# Reading a nanobody interface on an MmpS family membrane protein

The surface covered by this nanobody combines an exposed strand, a hydrophobic patch and an acidic loop. It belongs to the target, an MmpS family membrane protein from Micromonosporaceae. All structures and binding changes here are computed predictions, not laboratory observations.

Target sequence: MKRVMATVLIGATVLLSGACGSGDGGKHGEITYEVSGESGATADVTRVLPPEEGGNSSVTFAAQKLPLSQNARISKGTFEVRATASKGAATCRIVVDGKEADKRTGAPGKEVTCKATVAES

Starting nanobody: QVQLQESGGGLVQAGGSLRLSCAASERTFSTYSIGWFRQAPGREREFLAQITSDGENKYYAESVKDRTTISRDNAKNTVYLEMNNLNADDTGIYFCAAIRRPFKFSSSSYDYWGQGTQVTVSS

The two are predicted to dock like this:
Amino acid sequence: MKRVMATVLIGATVLLSGACGSGDGGKHGEITYEVSGESGATADVTRVLPPEEGGNSSVTFAAQKLPLSQNARISKGTFEVRATASKGAATCRIVVDGKEADKRTGAPGKEVTCKATVAES
Amino acid sequence: QVQLQESGGGLVQAGGSLRLSCAASERTFSTYSIGWFRQAPGREREFLAQITSDGENKYYAESVKDRTTISRDNAKNTVYLEMNNLNADDTGIYFCAAIRRPFKFSSSSYDYWGQGTQVTVSS
Repeated sequence: MKRVMATVLIGATVLLSGACGSGDGGKHGEITYEVSGESGATADVTRVLPPEEGGNSSVTFAAQKLPLSQNARISKGTFEVRATASKGAATCRIVVDGKEADKRTGAPGKEVTCKATVAES
Repeated sequence: QVQLQESGGGLVQAGGSLRLSCAASERTFSTYSIGWFRQAPGREREFLAQITSDGENKYYAESVKDRTTISRDNAKNTVYLEMNNLNADDTGIYFCAAIRRPFKFSSSSYDYWGQGTQVTVSS
């Protein structure tokens, strides 16, 4: 069936079936970065990428349509997402293994930052 | 298969700007996302920017996002990289590369590579 091709959606939304990442033989968790704002807003969203995606680089995803949700496999550490909305305020949220770790709403036009520290899963 | 060719490199003074082009003759070029990388002597290739095939999404290494713009003109089968306020650390060989699936920023994920164009920033 063609709908299960490994299509990575261009733009803000990455759909993750929950079967990602099995593999390193060690413990790891799942983190979800969410960014929302008012209807029709976009956001510049910055986060640190894992080595397999960018060698521990920070990448800015320009003008992403909101709401945005991105999932990644992680090991322990400190994680951060920053967002600045095109209009109004942005809200960021980090969910670790299904539990909200941080949620913040910035002032209109201001960058908002969410952080999470992930211990052994 | 796509054969990519970079152009626009050369000697630039510090504080100056560059505009690089990445072109191919194959019409399938417009179906690829295009990334730009650079390589300084003795270092690994460093991701700079990526643009999706339709041009609607653009991704930048945070270290250069404030002075870098990626764009594409699919009618001309060309992707452009502009970078301003250059300094000596910007010296290196600049490569464009093609990939079918966006959101991959490691050089090992890209399918086709250009030969590179040298950019040298003088003080």

Numbering runs sequentially along each chain, not by an antibody scheme. At the start, binder Lys58, Tyr60 and Glu62 form backbone hydrogen bonds with target Ala62, Thr60 and Ser58, respectively. The binder's CDR2 and CDR3 loops meet the target's hydrophobic patch (Leu49, Val59, Phe61), and CDR3 also reaches its acidic loop (Glu52, Glu53, Gly54).

Each mutant is built from and compared with the running best, initially the starting nanobody. Only improvements carry forward.

## The hydrophobic patch and the acidic loop

Is the binder with Phe105Pro + Ser106Gly predicted to be weaker or stronger?

Result: Much weaker. In the running best, CDR3 Phe105 lies against target Leu49, Val59 and Phe61, and both substituted positions make backbone hydrogen bonds with target Glu53. The mutant cannot be placed reliably. Proline lacks an aromatic ring and a backbone NH, while glycine adds flexibility, so either could contribute.

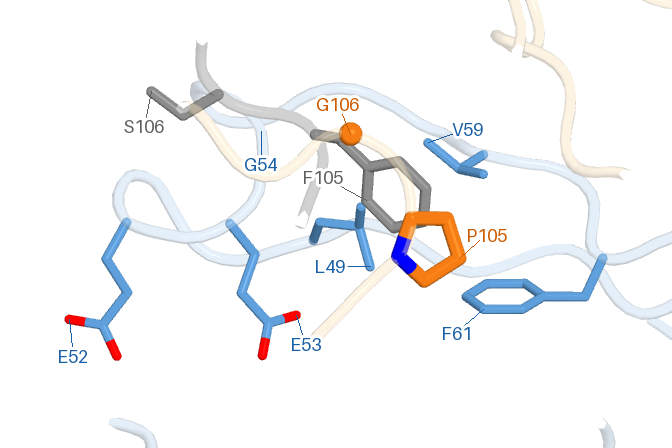
Phe105Pro + Ser106Gly is overlaid on the earlier pose, with old side chains gray, new ones orange, and target residues including Leu49, Glu53, Val59 and Phe61 blue. Dashes in these pictures mark polar contacts in a single prediction; some don't hold up in repeat predictions, and the text doesn't count them.

Would Tyr59Glu improve predicted binding?

Result: No, it is a large setback. Tyr59 in CDR2 rests on target Phe61, and with glutamate no dependable arrangement emerges. A carboxylate is probably costly to bury against that nonpolar ring.

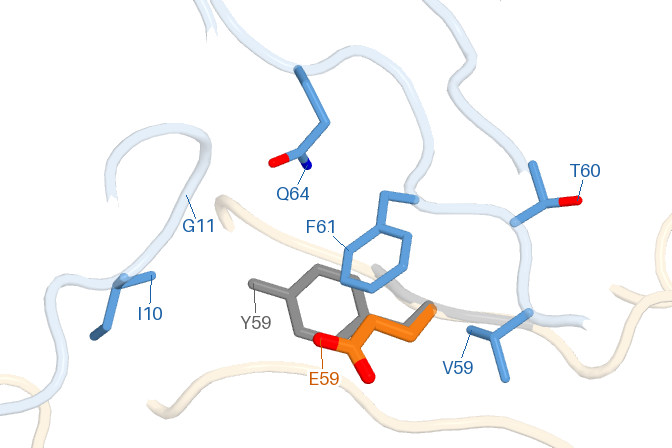
Tyr59Glu is overlaid on the earlier pose near target Val59, Phe61 and Gln64.

Is modelled complex formation favoured or disfavoured by Phe103Tyr?

Result: Favoured, and this mutant becomes the running best. Phe103 in CDR3 touches target Ile10 and Phe61, whereas tyrosine keeps only Phe61. Its hydroxyl may suit a partly exposed site, but the contacts do not explain the gain.

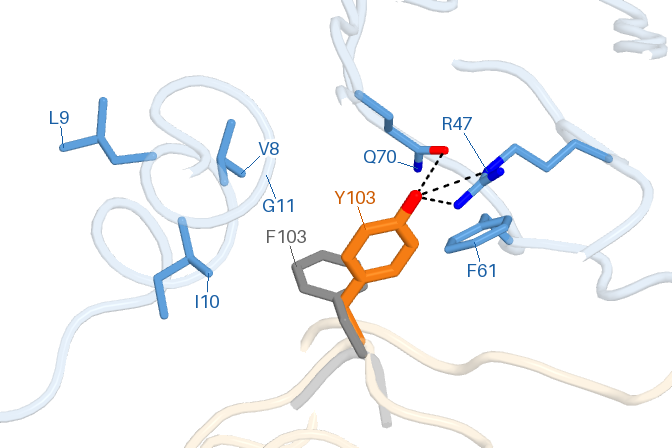
Phe103Tyr is shown with target Ile10, Arg47, Phe61 and Gln70.

Does Glu56Gln + Ser106Gly weaken or strengthen the predicted grip?

Result: It weakens it. CDR2 position 56 has no lasting target contact either way. Binder Ser106 has a backbone hydrogen bond with target Glu53, but glycine only grazes Glu53 and Gly54. A looser CDR3 is a plausible cause, although the charge lost at 56 may also matter.

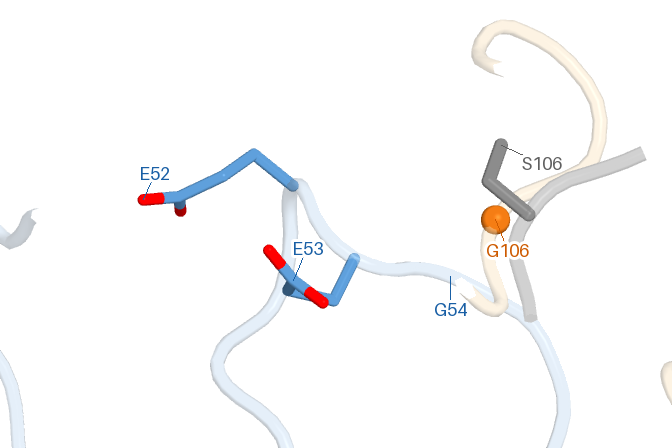
Ser106Gly is shown beside target Glu52, Glu53 and Gly54.

Which is expected to bind more tightly, the Tyr103Phe + Ser106Asp mutant or the running best?

Result: The running best, by far. Its contacts from Tyr103 to target Phe61 and from Ser106 to target Glu53 give way to an uncertain placement. Because the starting nanobody docks with Phe103, suspicion falls on Asp106, whose negative charge may repel the acidic loop.

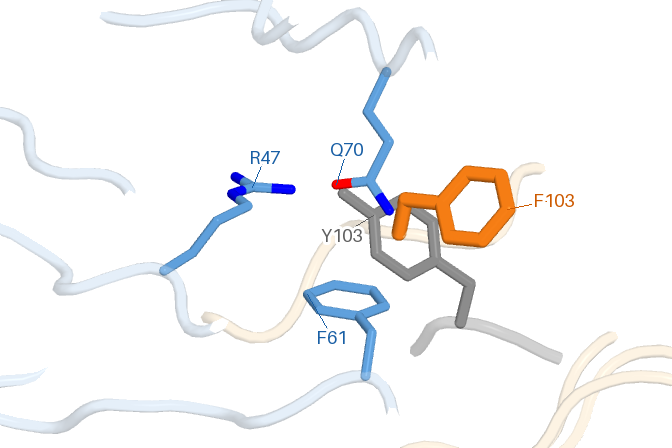
Tyr103Phe is shown with target Arg47, Phe61 and Gln70.

## CDR2 along the target strand

Is predicted binding gained or reduced with Lys58Arg + Ser107Ala?

Result: Reduced. Arginine preserves both the positive charge at CDR2 position 58 and the backbone bond to target Ala62. CDR3 position 107 has no consistent target partner before or after, so the contacts leave this loss unexplained.

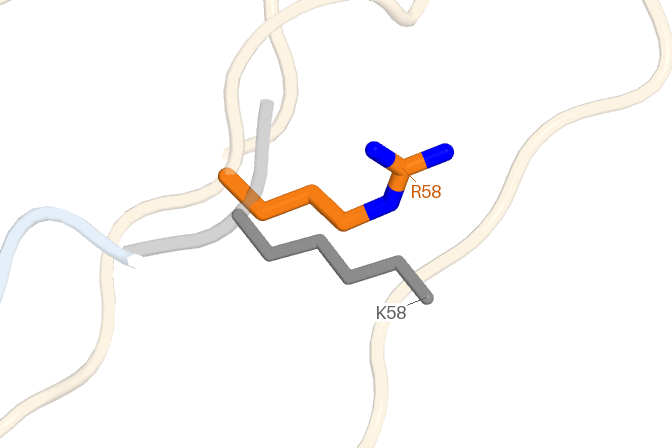
Lys58Arg is shown with no target residue near enough to draw.

Does Lys58Tyr make the modelled binding weaker or stronger?

Result: Much weaker. Binder Lys58 holds target Ala62 through its backbone, which tyrosine could in principle also do, yet no reliable complex is found. The side chain seems to matter indirectly, perhaps by influencing the shape of CDR2.

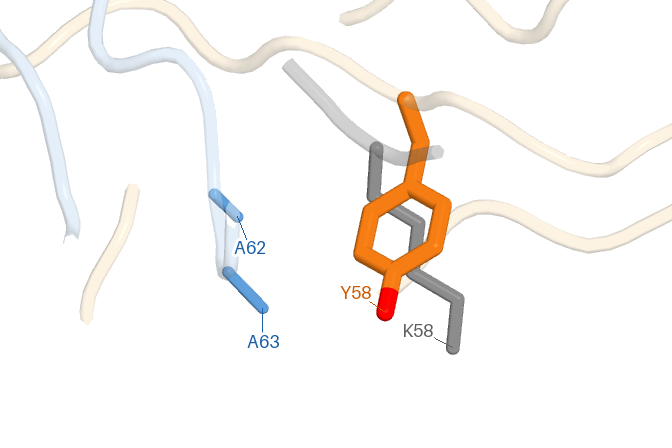
Lys58Tyr is shown beside target Ala62 and Ala63.

Would switching to Thr52Leu + Lys58Met be a predicted improvement?

Result: No, a large setback. CDR2 Thr52 makes no regular target contact, while Lys58 pairs with target Ala62. The mutant puts hydrophobic side chains at both polar positions and has no well-defined placement. Neither substitution can be singled out.

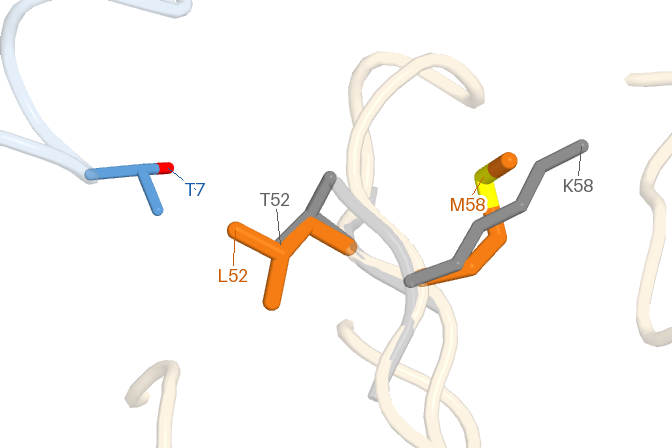
Thr52Leu + Lys58Met is overlaid on the earlier pose near target Thr7.

Does Ser53His + Tyr59His favour or disfavour the computed complex?

Result: It strongly disfavours it. CDR2 Ser53 has no stable partner, Tyr59 leans on target Phe61, and the mutant's docking is uncertain. Together with Tyr59Glu, this suggests that binder position 59 needs more nonpolar surface than histidine offers, though His53 may share the blame.

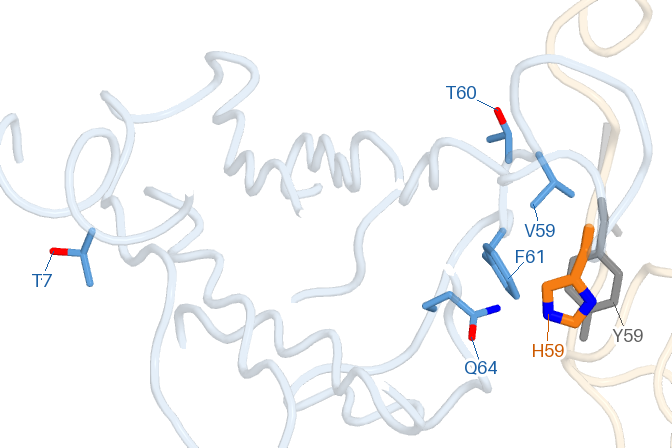
Tyr59His is shown with target Val59, Thr60, Phe61 and Gln64.

## Where CDR2 and CDR3 meet the patch

Is Tyr103His + Phe105Asp expected to loosen or tighten the binder's hold?

Result: It loosens it greatly. Binder Tyr103 and Phe105 both touch target Phe61, and Phe105 also covers Leu49 and Val59. No trustworthy arrangement remains after the change, probably because a polar ring and a carboxylate make poor cover for this hydrophobic surface.

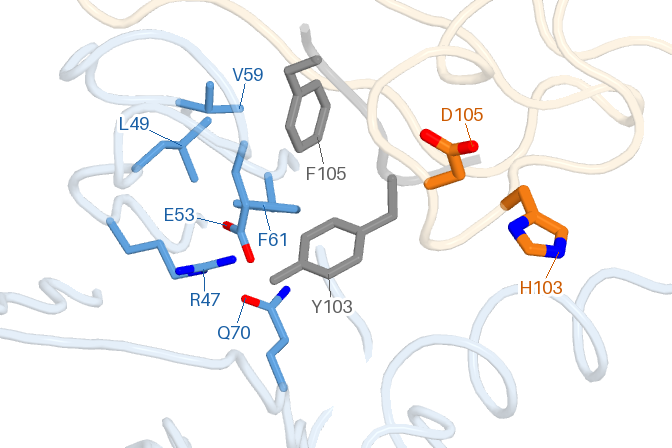
Tyr103His + Phe105Asp is overlaid on the earlier pose near target Leu49, Val59 and Phe61.

Which has the tighter predicted binding, the Asn57Asp + Tyr59Met mutant or the running best?

Result: The mutant, so both substitutions carry forward. In CDR2, Asp57 retains asparagine's hydrogen bond to target Gln64. Met59 reaches target Val59 as well as Phe61, and the binder shifts on the target. Position 59 evidently need not be aromatic. A flexible hydrophobic chain may fit better, although the credit belongs to the pair.

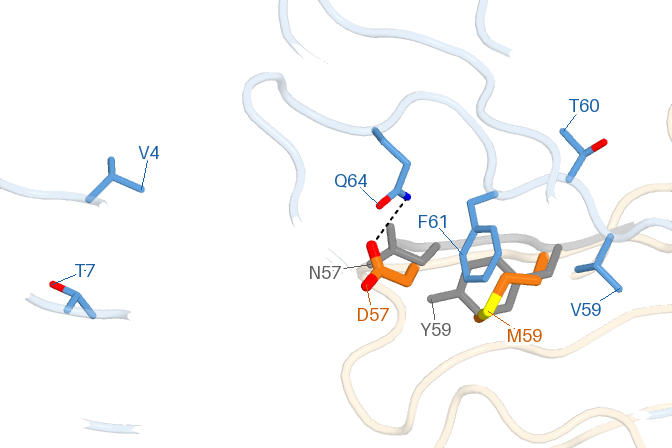
Asn57Asp + Tyr59Met is shown with target Val59, Phe61 and Gln64.

Is modelled binding gained or reduced with Asp57Thr + Ser106Asn?

Result: Neither, and the running best stays. Binder Thr57 gives up the hydrogen bond to target Gln64, only brushing it and Phe61. Binder Ser106 by now merely skims target Glu53 and Gly54, whereas asparagine bonds to the backbone of Glu52 and Glu53 and rests against Glu53. The loss and gain may cancel.

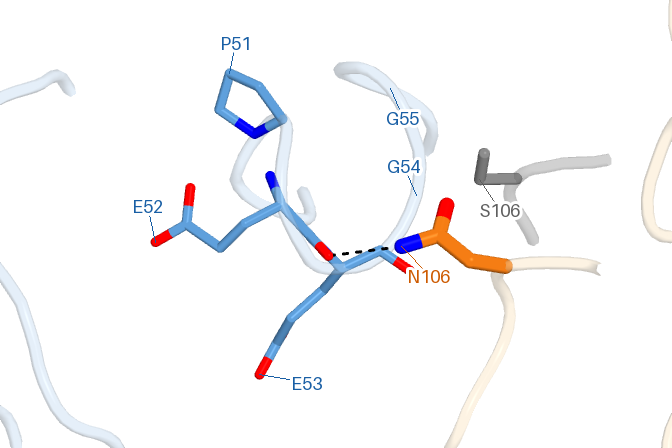
Ser106Asn is shown along the target loop from Pro51 to Gly55.

Weaker or stronger: what is predicted for Asp57Leu + Phe105Asn?

Result: Much weaker. Binder Leu57 trades the hydrogen bond to target Gln64 for contact with Phe61. Binder Asn105 still meets target Leu49 and Val59 and bonds to target Ser57, but loses Phe61. Binder Met59 and Lys104 also gain contacts, with target Leu49 and Glu53 respectively. These additions apparently cannot repay the loss of the aromatic ring and the Gln64 bond.

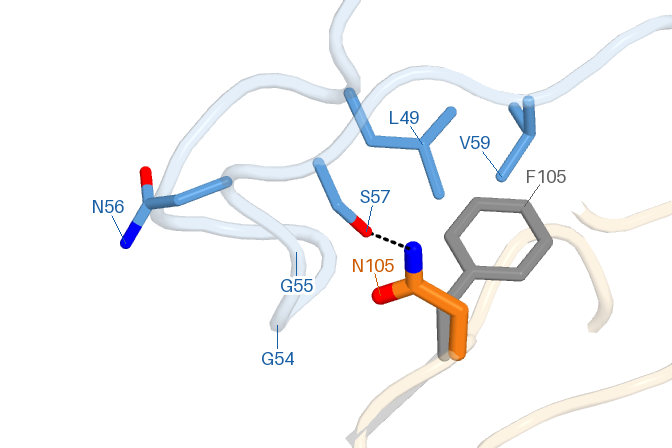
Phe105Asn is shown near target Leu49, Ser57 and Val59, with the old binder overlaid on the new pose.

## The paired backbone and the target loops

Would Lys58Tyr improve predicted binding now that its neighbours are Asp57 and Met59?

Result: No, it is a setback. This time tyrosine has a defined placement, keeping the backbone bond to target Ala62 and also pressing against that residue. The contacts do not account for the loss, but its smaller size suggests that the neighbours affect a substitution's cost.

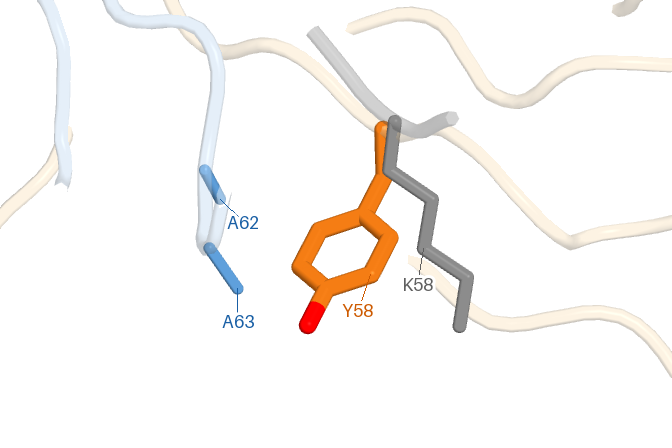
Lys58Tyr is shown with target Ala62 and Ala63.

Is predicted complex formation favoured or disfavoured by Met59Ile + Ser106Gln?

Result: Favoured, giving a new running best. Binder Ile59 keeps methionine's contacts with target Val59 and Phe61. Where serine hardly reaches the acidic loop, Gln106 bonds to the backbone of target Glu52 and lies against Glu53 and Gly54. A longer, neutral amide plausibly spans the gap without charge repulsion, though isoleucine may also contribute.

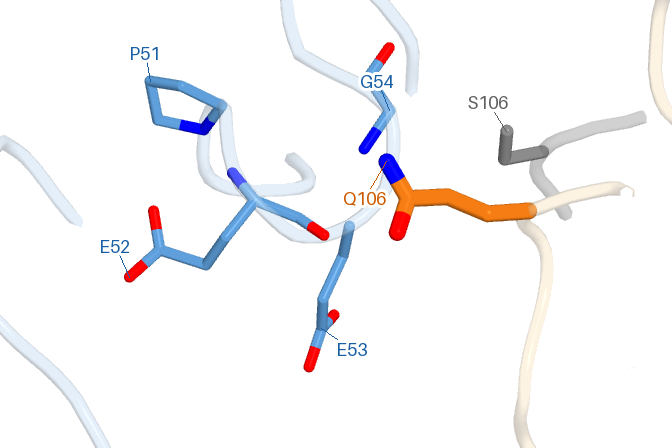
Ser106Gln is shown with target Pro51, Glu52, Glu53 and Gly54.

Does Tyr103Phe + Gln106Arg weaken or strengthen the computed grip?

Result: Neither; it is essentially unchanged, and the pair is not kept. Either ring at binder position 103 meets target Phe61. Arg106 lies against target Glu52 and Glu53 but lacks glutamine's hydrogen bond. Attraction to the acidic loop might compensate, although no salt bridge appears.

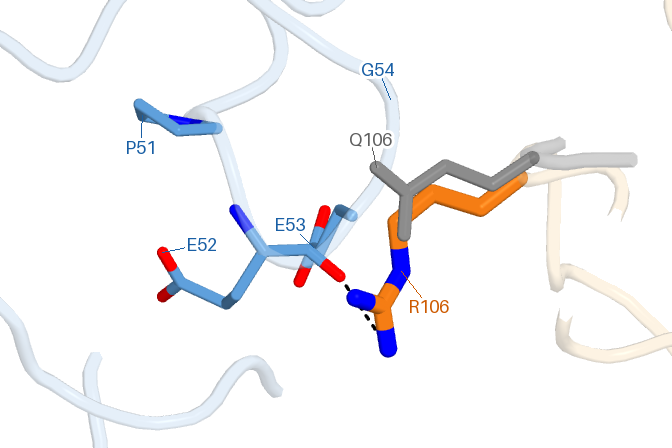
Gln106Arg is shown beside the target loop from Pro51 to Gly54.

Is binding expected to be gained or reduced with Arg101Gln?

Result: Neither, so arginine stays. CDR3 Arg101 makes only glancing contact with target Ser17, and glutamine has no persistent partner. That peripheral contact probably contributes little.

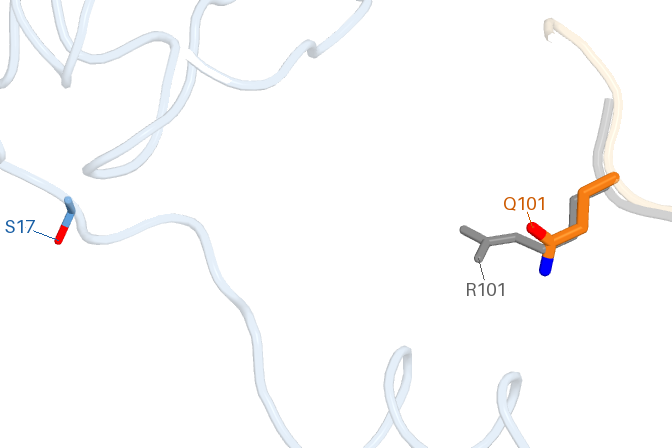
Arg101Gln is shown with target Ser17.

## The whole interface

The best design carries Asn57Asp + Tyr59Ile + Phe103Tyr + Ser106Gln. It is predicted to bind far better than the starting nanobody, and its interface is modelled with confidence.

Final nanobody: QVQLQESGGGLVQAGGSLRLSCAASERTFSTYSIGWFRQAPGREREFLAQITSDGEDKIYAESVKDRTTISRDNAKNTVYLEMNNLNADDTGIYFCAAIRRPYKFQSSSYDYWGQGTQVTVSS

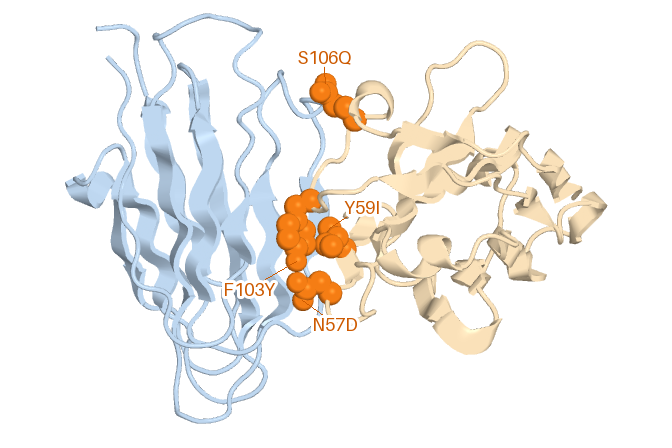
The final complex shows the target in pale blue and the binder in pale orange, with side chains that differ from the start as orange spheres.

## What this target wants from a binder

The predictions favour a binder that pairs its backbone with the target strand through positions 58, 60 and 62. Framework side chains support this arrangement: binder Phe47 meets target Val59, Lys65 meets target Thr60, and Glu62 forms a salt bridge with target Arg82. None of these three is varied, so their preferences remain untested.

Over the hydrophobic patch, the favoured binder residues are isoleucine or methionine at 59, an aromatic ring at 103 (tyrosine wins the direct comparison with phenylalanine) and phenylalanine at 105. At the edges, the predictions favour hydrogen-bonding side chains: aspartate at 57 for target Gln64, and glutamine at 106 for the acidic loop's backbone. Several of these preferences rest on paired substitutions and are therefore less certain.

The predictions argue against charged or strongly polar residues at binder positions 59 and 105, proline at 105, and glycine or aspartate at 106. They also favour keeping Lys58, since every mutant that replaces it fares worse, even though its contact with the target runs through the backbone.